Client: The target is a DUF1540 domain-containing protein from Eubacteriales, with this sequence: MIKSNLNCIVSSCAYNNDGYCYASHIKINGYDAINSKDTNCETYVKGSFESLSSKSDEVITNSQNISCSAKNCTYNFYGGCNADHVLISTRDSKCDTFRIKN

The starting design is an 80-residue minibinder: DLFSKKELDKLIKKIVKEGEKLKEKAKNRPFLSKKVDKLMLNIKNLVESNKKGEDPELANNYYKRAEGYKKEIKKELKSQ

Here is the predicted structure of the unmutated complex.
């Protein structure tokens, strides 16, 4: 069963649990990005989910909880994300879903 | 450029009403209904962030997104 359209494989992030994000809201940087490697998740915090689980459980983040400054991304919609699926990758917590618009 | 918490309270009442009307108009149109779901989720996020009052920029961004989805939904309804 799919729990969210936002997946993150950055297992070193404290908000990550089993490939999902539990931050209440995430920020993606990349104002002048022209490809995925120019983006990154600003909300990333090194740590384990167990250290946070006693605090705010169980609300899984989805794409509508993304604030994204990547104005060149075709999915950017008023500073949010309009993609059907979003993947945040391991290296530098970049947005792999980024696609430059023309 | 930012609406205050009090201004957003008034705008929320208006956009909630408009959102419910659009939901009814879209109930038998699956692709349009998905866009209405995004509208309603941004309204929910707007209400929650404005109630907290801790991040007015975030609340304003949710409002702008909700208005954007409303415009797109109305445009699609007119083109049909």

Where does it sit?

Consultant: On a site made mostly of loops. From binder helix 2, Lys38, Leu41 and Asn42 meet target Gln64, and Lys38 also reaches Asn82. From helix 3, Leu58 touches target His25, Arg65 bridges target Ile66, Ser67 and the loop around Gly79, and Tyr69 and Glu72 rest against target Phe77. All structures and outcomes here are computed, and would need confirming by experiment.

Client: Is binding preserved with R29Y and K35Y?

Consultant: Preserved and greatly improved, in the prediction, so this becomes the working design. Neither loop position 29 nor helix 2 position 35 steadily touches the target, before or after. Binder Lys34 gains a salt bridge to target Asp84, and Arg65 a hydrogen bond to target Tyr78's backbone, so the pair may act indirectly.

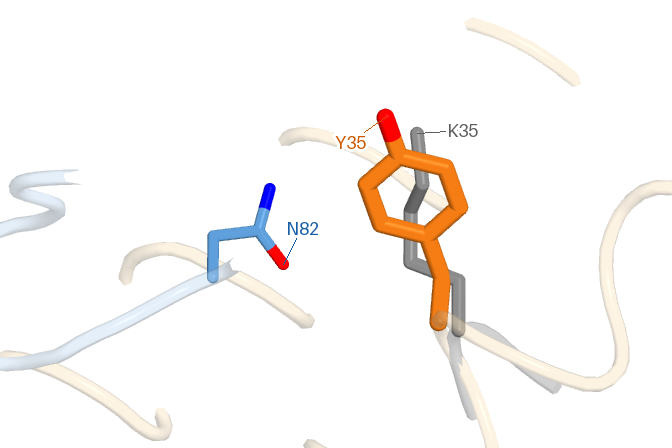
K35Y near target Asn82, with the old side chain gray, the new one orange and the target blue. Here and below, any dashes link polar atoms that lie close in one sampled model; some don't hold up in repeat predictions, and the text doesn't count them.

Client: Do K38R and Y62E make a better or worse binder?

Consultant: A worse one, as modelled. Arg38 reaches the backbone of target Ala83 but gives up lysine's hydrogen bond to the Asn82 side chain, and Glu62 loses tyrosine's faint contacts. Binder Arg65 and Tyr69 also lose hydrogen bonds, which may explain the decline.

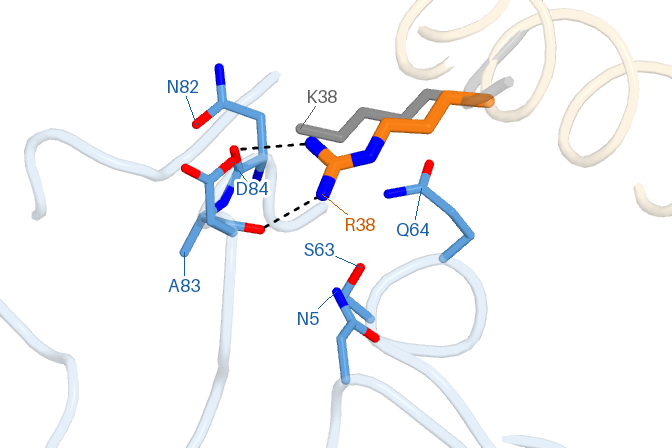
K38R with target Gln64, Asn82 and Ala83.

Client: Where does L41H with R65L stand against the working design?

Consultant: Far behind in predicted binding, with no reliable placement on the target. Arg65 normally hydrogen-bonds to target Ser67 and the backbones of Ile66, Tyr78 and Gly79. Leucine's side chain cannot do that, though His41 may share the blame.

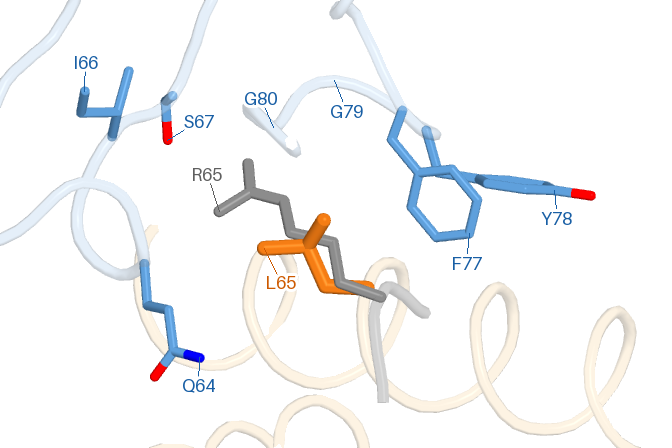
R65L with target Ile66, Ser67, Tyr78 and Gly79.

Client: Suppose L41H comes with R65K. Is the binder poorer?

Consultant: Yes, predicted to be much poorer, again without a dependable pose. Lysine keeps the charge but lacks arginine's broad array of hydrogen-bond donors. Since both steps include L41H, neither isolates position 65.

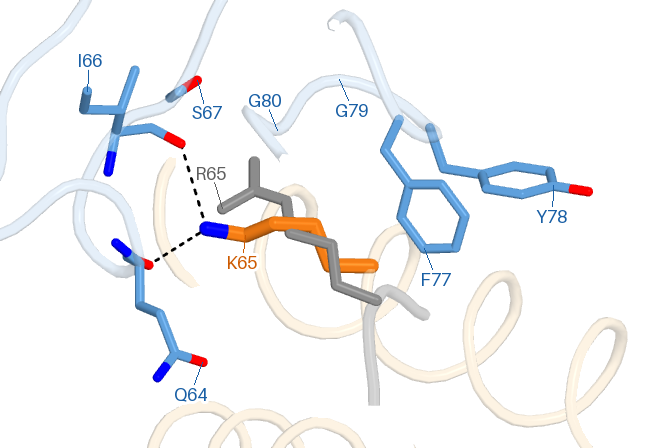
R65K with target Ser67, Tyr78 and Gly79.

Client: Does binding hold up with N45S and Y69F?

Consultant: No, it is expected to fall sharply. Binder Asn45 bonds to target Asn65 and the Gln64 backbone, whereas the shorter serine bonds only to Gln64. Phe69 stays against target Phe77 but, lacking the hydroxyl, no longer bonds to Asn82. Binder Lys38 also loses its contacts.

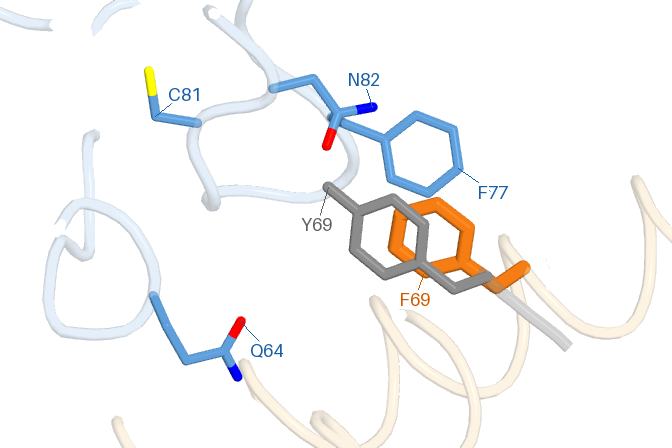
Y69F with target Phe77 and Asn82.

Client: Is the binder better or worse with K38T and Y69H?

Consultant: Much worse by prediction, and its placement is uncertain. Both original residues hydrogen-bond to target Asn82, which the shorter replacements may struggle to reach.

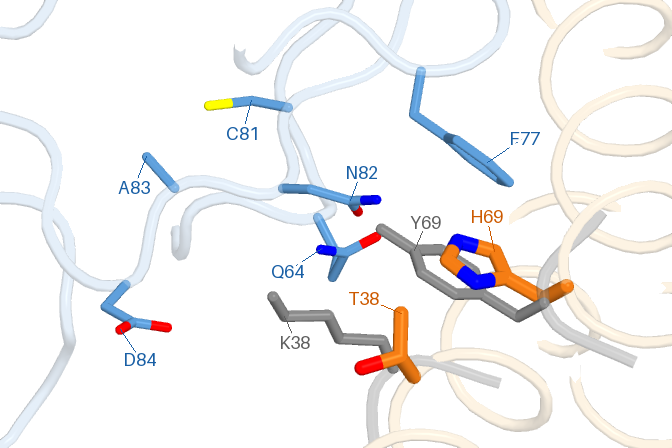
Y69H and K38T with target Gln64, Phe77 and Asn82.

Client: Where do G68K and E72I leave it?

Consultant: Far behind the working design, with no trustworthy modelled complex. Binder Gly68 just grazes target Phe77 and Tyr78, so lysine might crowd those rings. Branched isoleucine might also fit against Phe77 less well than flexible Glu72.

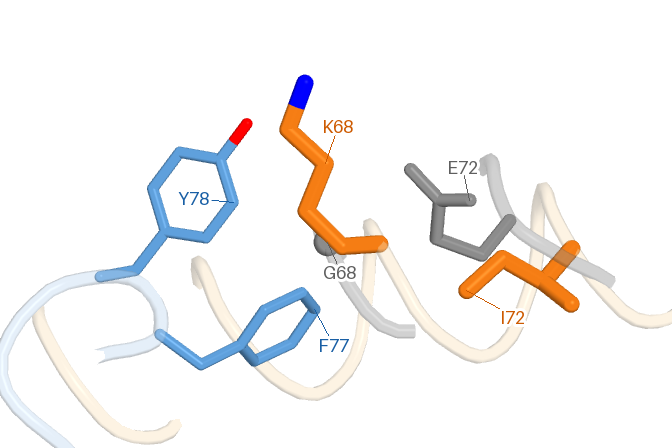
G68K and E72I with target Phe77 and Tyr78.

Client: Would L41V with Y62M weaken binding?

Consultant: Yes, greatly, according to the prediction, which finds no convincing pose. Valine may be too short to replace Leu41 against target Gln64. Binder Tyr62 only brushes the target, but its loss could matter too.

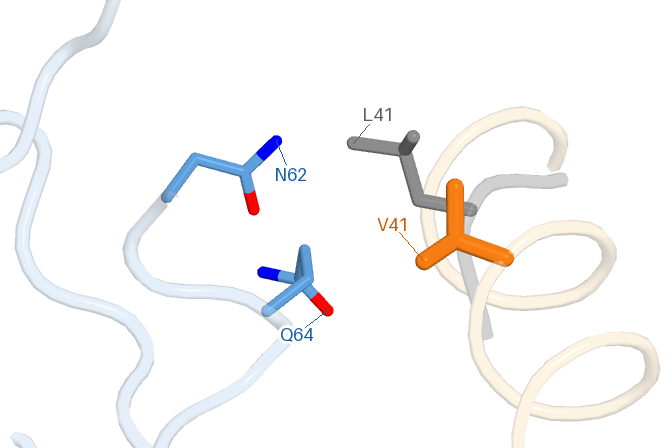
L41V with target Asn62 and Gln64.

Client: Is binding preserved with L41T alone?

Consultant: No, predicted binding is reduced. Threonine still lies against target Gln64, so the contacts don't explain it. The larger, nonpolar leucine plausibly covers that side chain better.

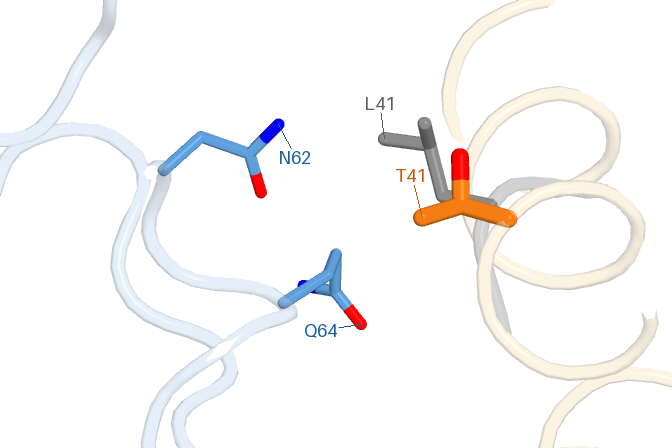
L41T with target Asn62 and Gln64.

Client: Do K38Y and Y69S help or hurt?

Consultant: They hurt badly in the computation, leaving the binding mode unresolved. Serine cannot supply Tyr69's ring against target Phe77 and Asn82. Lys38's bonds to target Asn82 are at stake too, and this step cannot separate the mutations.

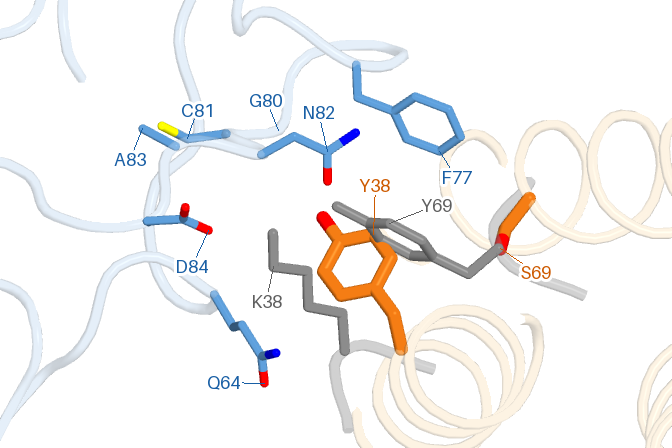
K38Y and Y69S with target Gln64, Phe77 and Asn82.

Client: How does K64Y compare with the working design?

Consultant: It is predicted to fall far behind, with no secure placement. Binder Lys64 hardly touches target Tyr78, so the contacts don't account for so large a loss. Added bulk or lost positive charge might.

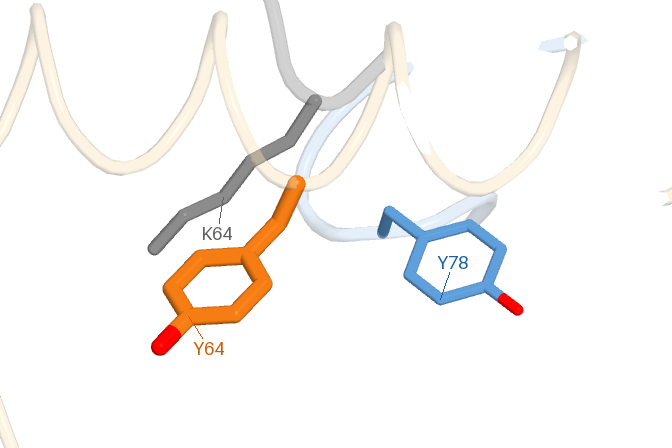
K64Y with target Tyr78.

Client: Suppose L58F and R65S are present. Is binding poorer?

Consultant: Yes, far poorer as modelled, and no clear pose emerges. Serine is probably too short for Arg65's hydrogen-bond network, while phenylalanine may fit less well than Leu58 against target His25.

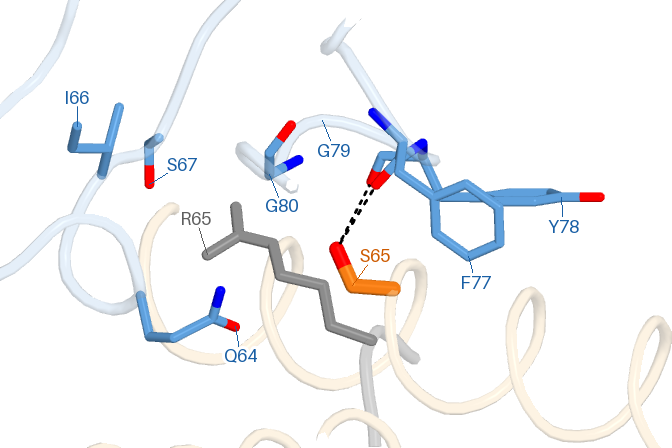
R65S with target Ile66, Ser67 and Tyr78.

Client: Is binding maintained with Y69N and E72V?

Consultant: No, a large drop is predicted, and the pose is unreliable. Both original side chains lie against target Phe77, and smaller ones would probably leave that ring less covered.

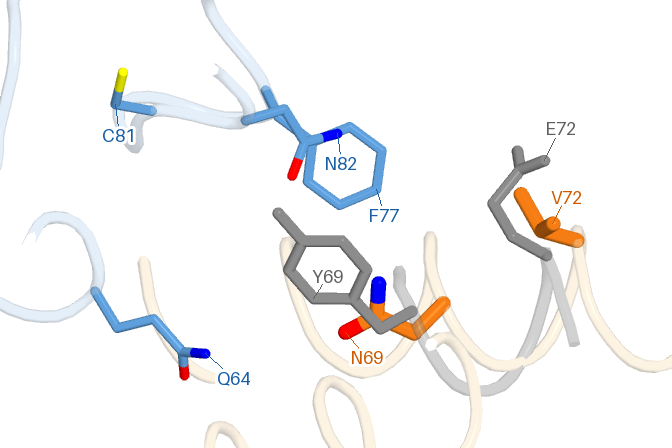
Y69N and E72V with target Phe77 and Asn82.

Client: Do K38Q and N42I give a better or worse binder?

Consultant: A far worse one computationally, with no settled position on the target. Isoleucine cannot reproduce Asn42's hydrogen bond to target Gln64, and glutamine removes Lys38's charge. Either could contribute.

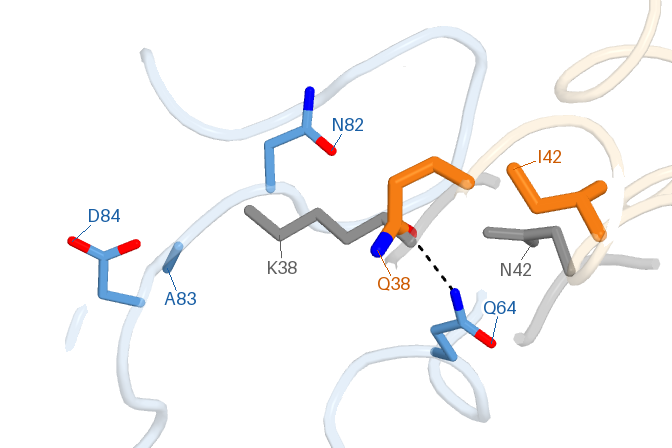
K38Q and N42I with target Gln64, Asn82 and Asp84.

Client: Where does the variant with N28D and E48K stand?

Consultant: Ahead in predicted binding, and both mutations join the working design. Neither loop position 28 nor helix 2 position 48 has a lasting target contact, before or after. Altered charge distribution or binder stability might help, but the contacts offer no explanation.

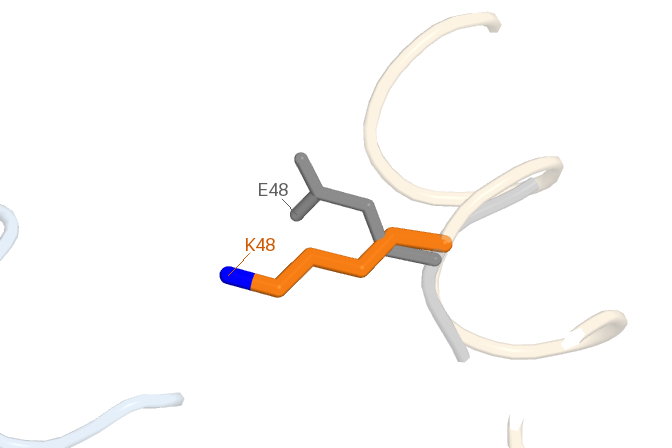
E48K, with no target residue close enough to draw.

Client: Would L41T make this new working design poorer?

Consultant: Yes, much poorer in the prediction. Thr41 still touches target Gln64, but binder Asn45 loses its hydrogen bond to that residue's backbone. Leucine may help seat the helix so that its neighbours can bond.

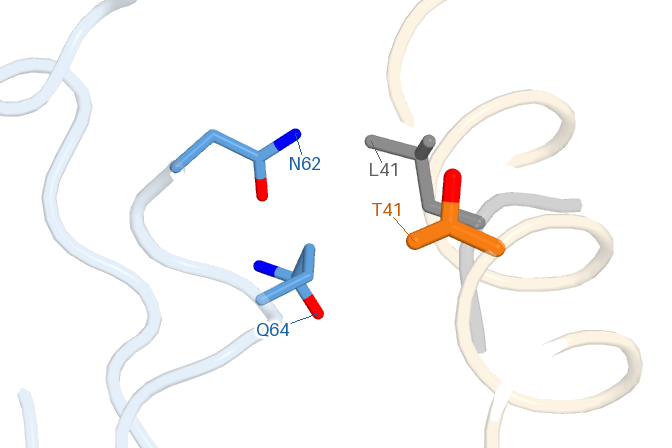
L41T beside target Asn62 and Gln64.

Client: Is binding preserved with K38Y alone?

Consultant: Preserved and predicted to improve greatly, so it is carried forward. Lys38 by now has a salt bridge to target Asp84 alongside its bonds to Asn82. Tyrosine gives those up, but lies against both target Gln64 and Asn82 and hydrogen-bonds to Asn5 and the Ala83 backbone. Binder Lys34 gains a bond to target Asn82's backbone, while Tyr69 loses its bond to that residue. A broad ring with a polar tip seems to suit this spot. The earlier loss with Y69S therefore probably reflects the serine or the different background.

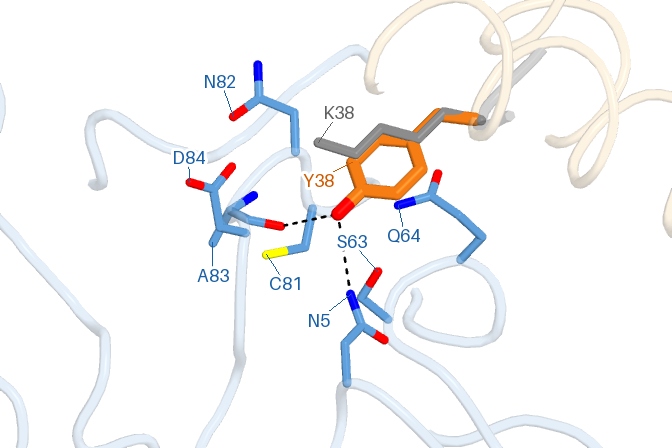
K38Y with target Asn5, Gln64, Asn82 and Ala83.

Client: Do F31D and A66V make it better or worse?

Consultant: Neither; predicted binding stays comparable, and the working design is unchanged. Position 31 on helix 2 and position 66 on helix 3 make no persistent target contact in either form.

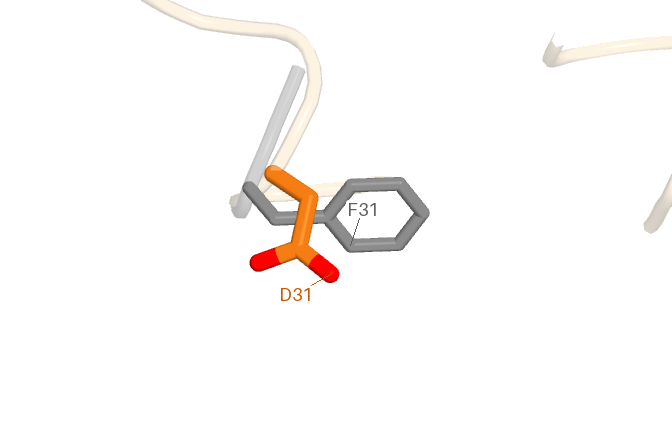
F31D, with no target residue near enough to show.

Client: Where do Y38D and Y62E put it?

Consultant: Far behind, as computed, without a credible pose. Aspartate removes the ring lying against target Gln64 and Asn82 and may be repelled by nearby Asp84. Y62E also appears in an earlier losing pair and could contribute.

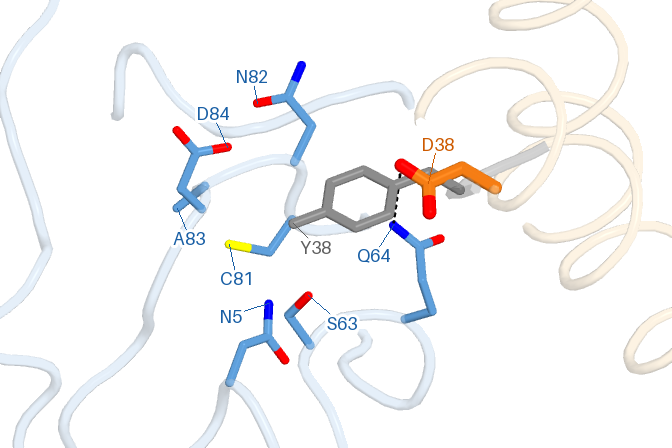
Y38D with target Gln64, Asn82 and Asp84.

Client: Which design is best overall?

Consultant: The one carrying N28D, R29Y, K35Y, K38Y and E48K: DLFSKKELDKLIKKIVKEGEKLKEKAKDYPFLSKYVDYLMLNIKNLVKSNKKGEDPELANNYYKRAEGYKKEIKKELKSQ

It is predicted to bind far better than the start, with a confidently modelled interface.

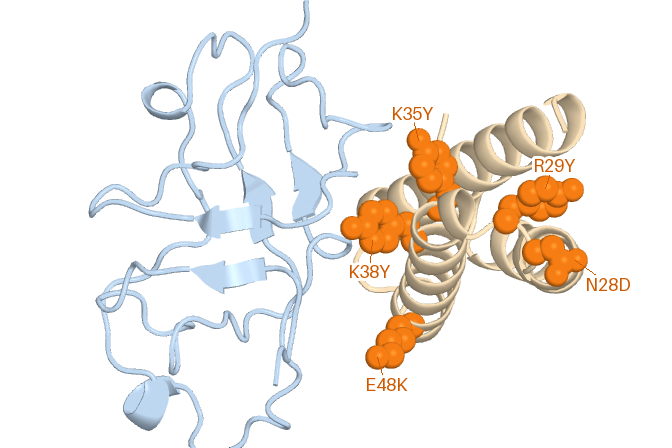
The final complex, with the target pale blue, the binder pale orange and side chains differing from the start as orange spheres.

Client: What does this target want from a binder?

Consultant: On helix 2, the predictions favor tyrosine at 38, against target Gln64 and Asn82, and leucine at 41, against Gln64. Single mutations support both choices. Binder Asn42 and Asn45 add hydrogen bonds to target Gln64, and Lys34 offers a positive charge to target Asp84.

On helix 3, they favor arginine at 65, bonding to target Ser67 and the Tyr78 and Gly79 backbones, with Tyr69 and Glu72 covering target Phe77 and Leu58 against target His25. That evidence comes from paired mutations, so individual contributions are less certain. The same holds for the helpful changes outside the contact surface, Tyr29 with Tyr35 and Asp28 with Lys48.

The predictions argue against shrinking binder positions 41, 65 or 69, against tyrosine at 64 and, more tentatively, against bulk at 68 or acidic side chains at 38 and 62.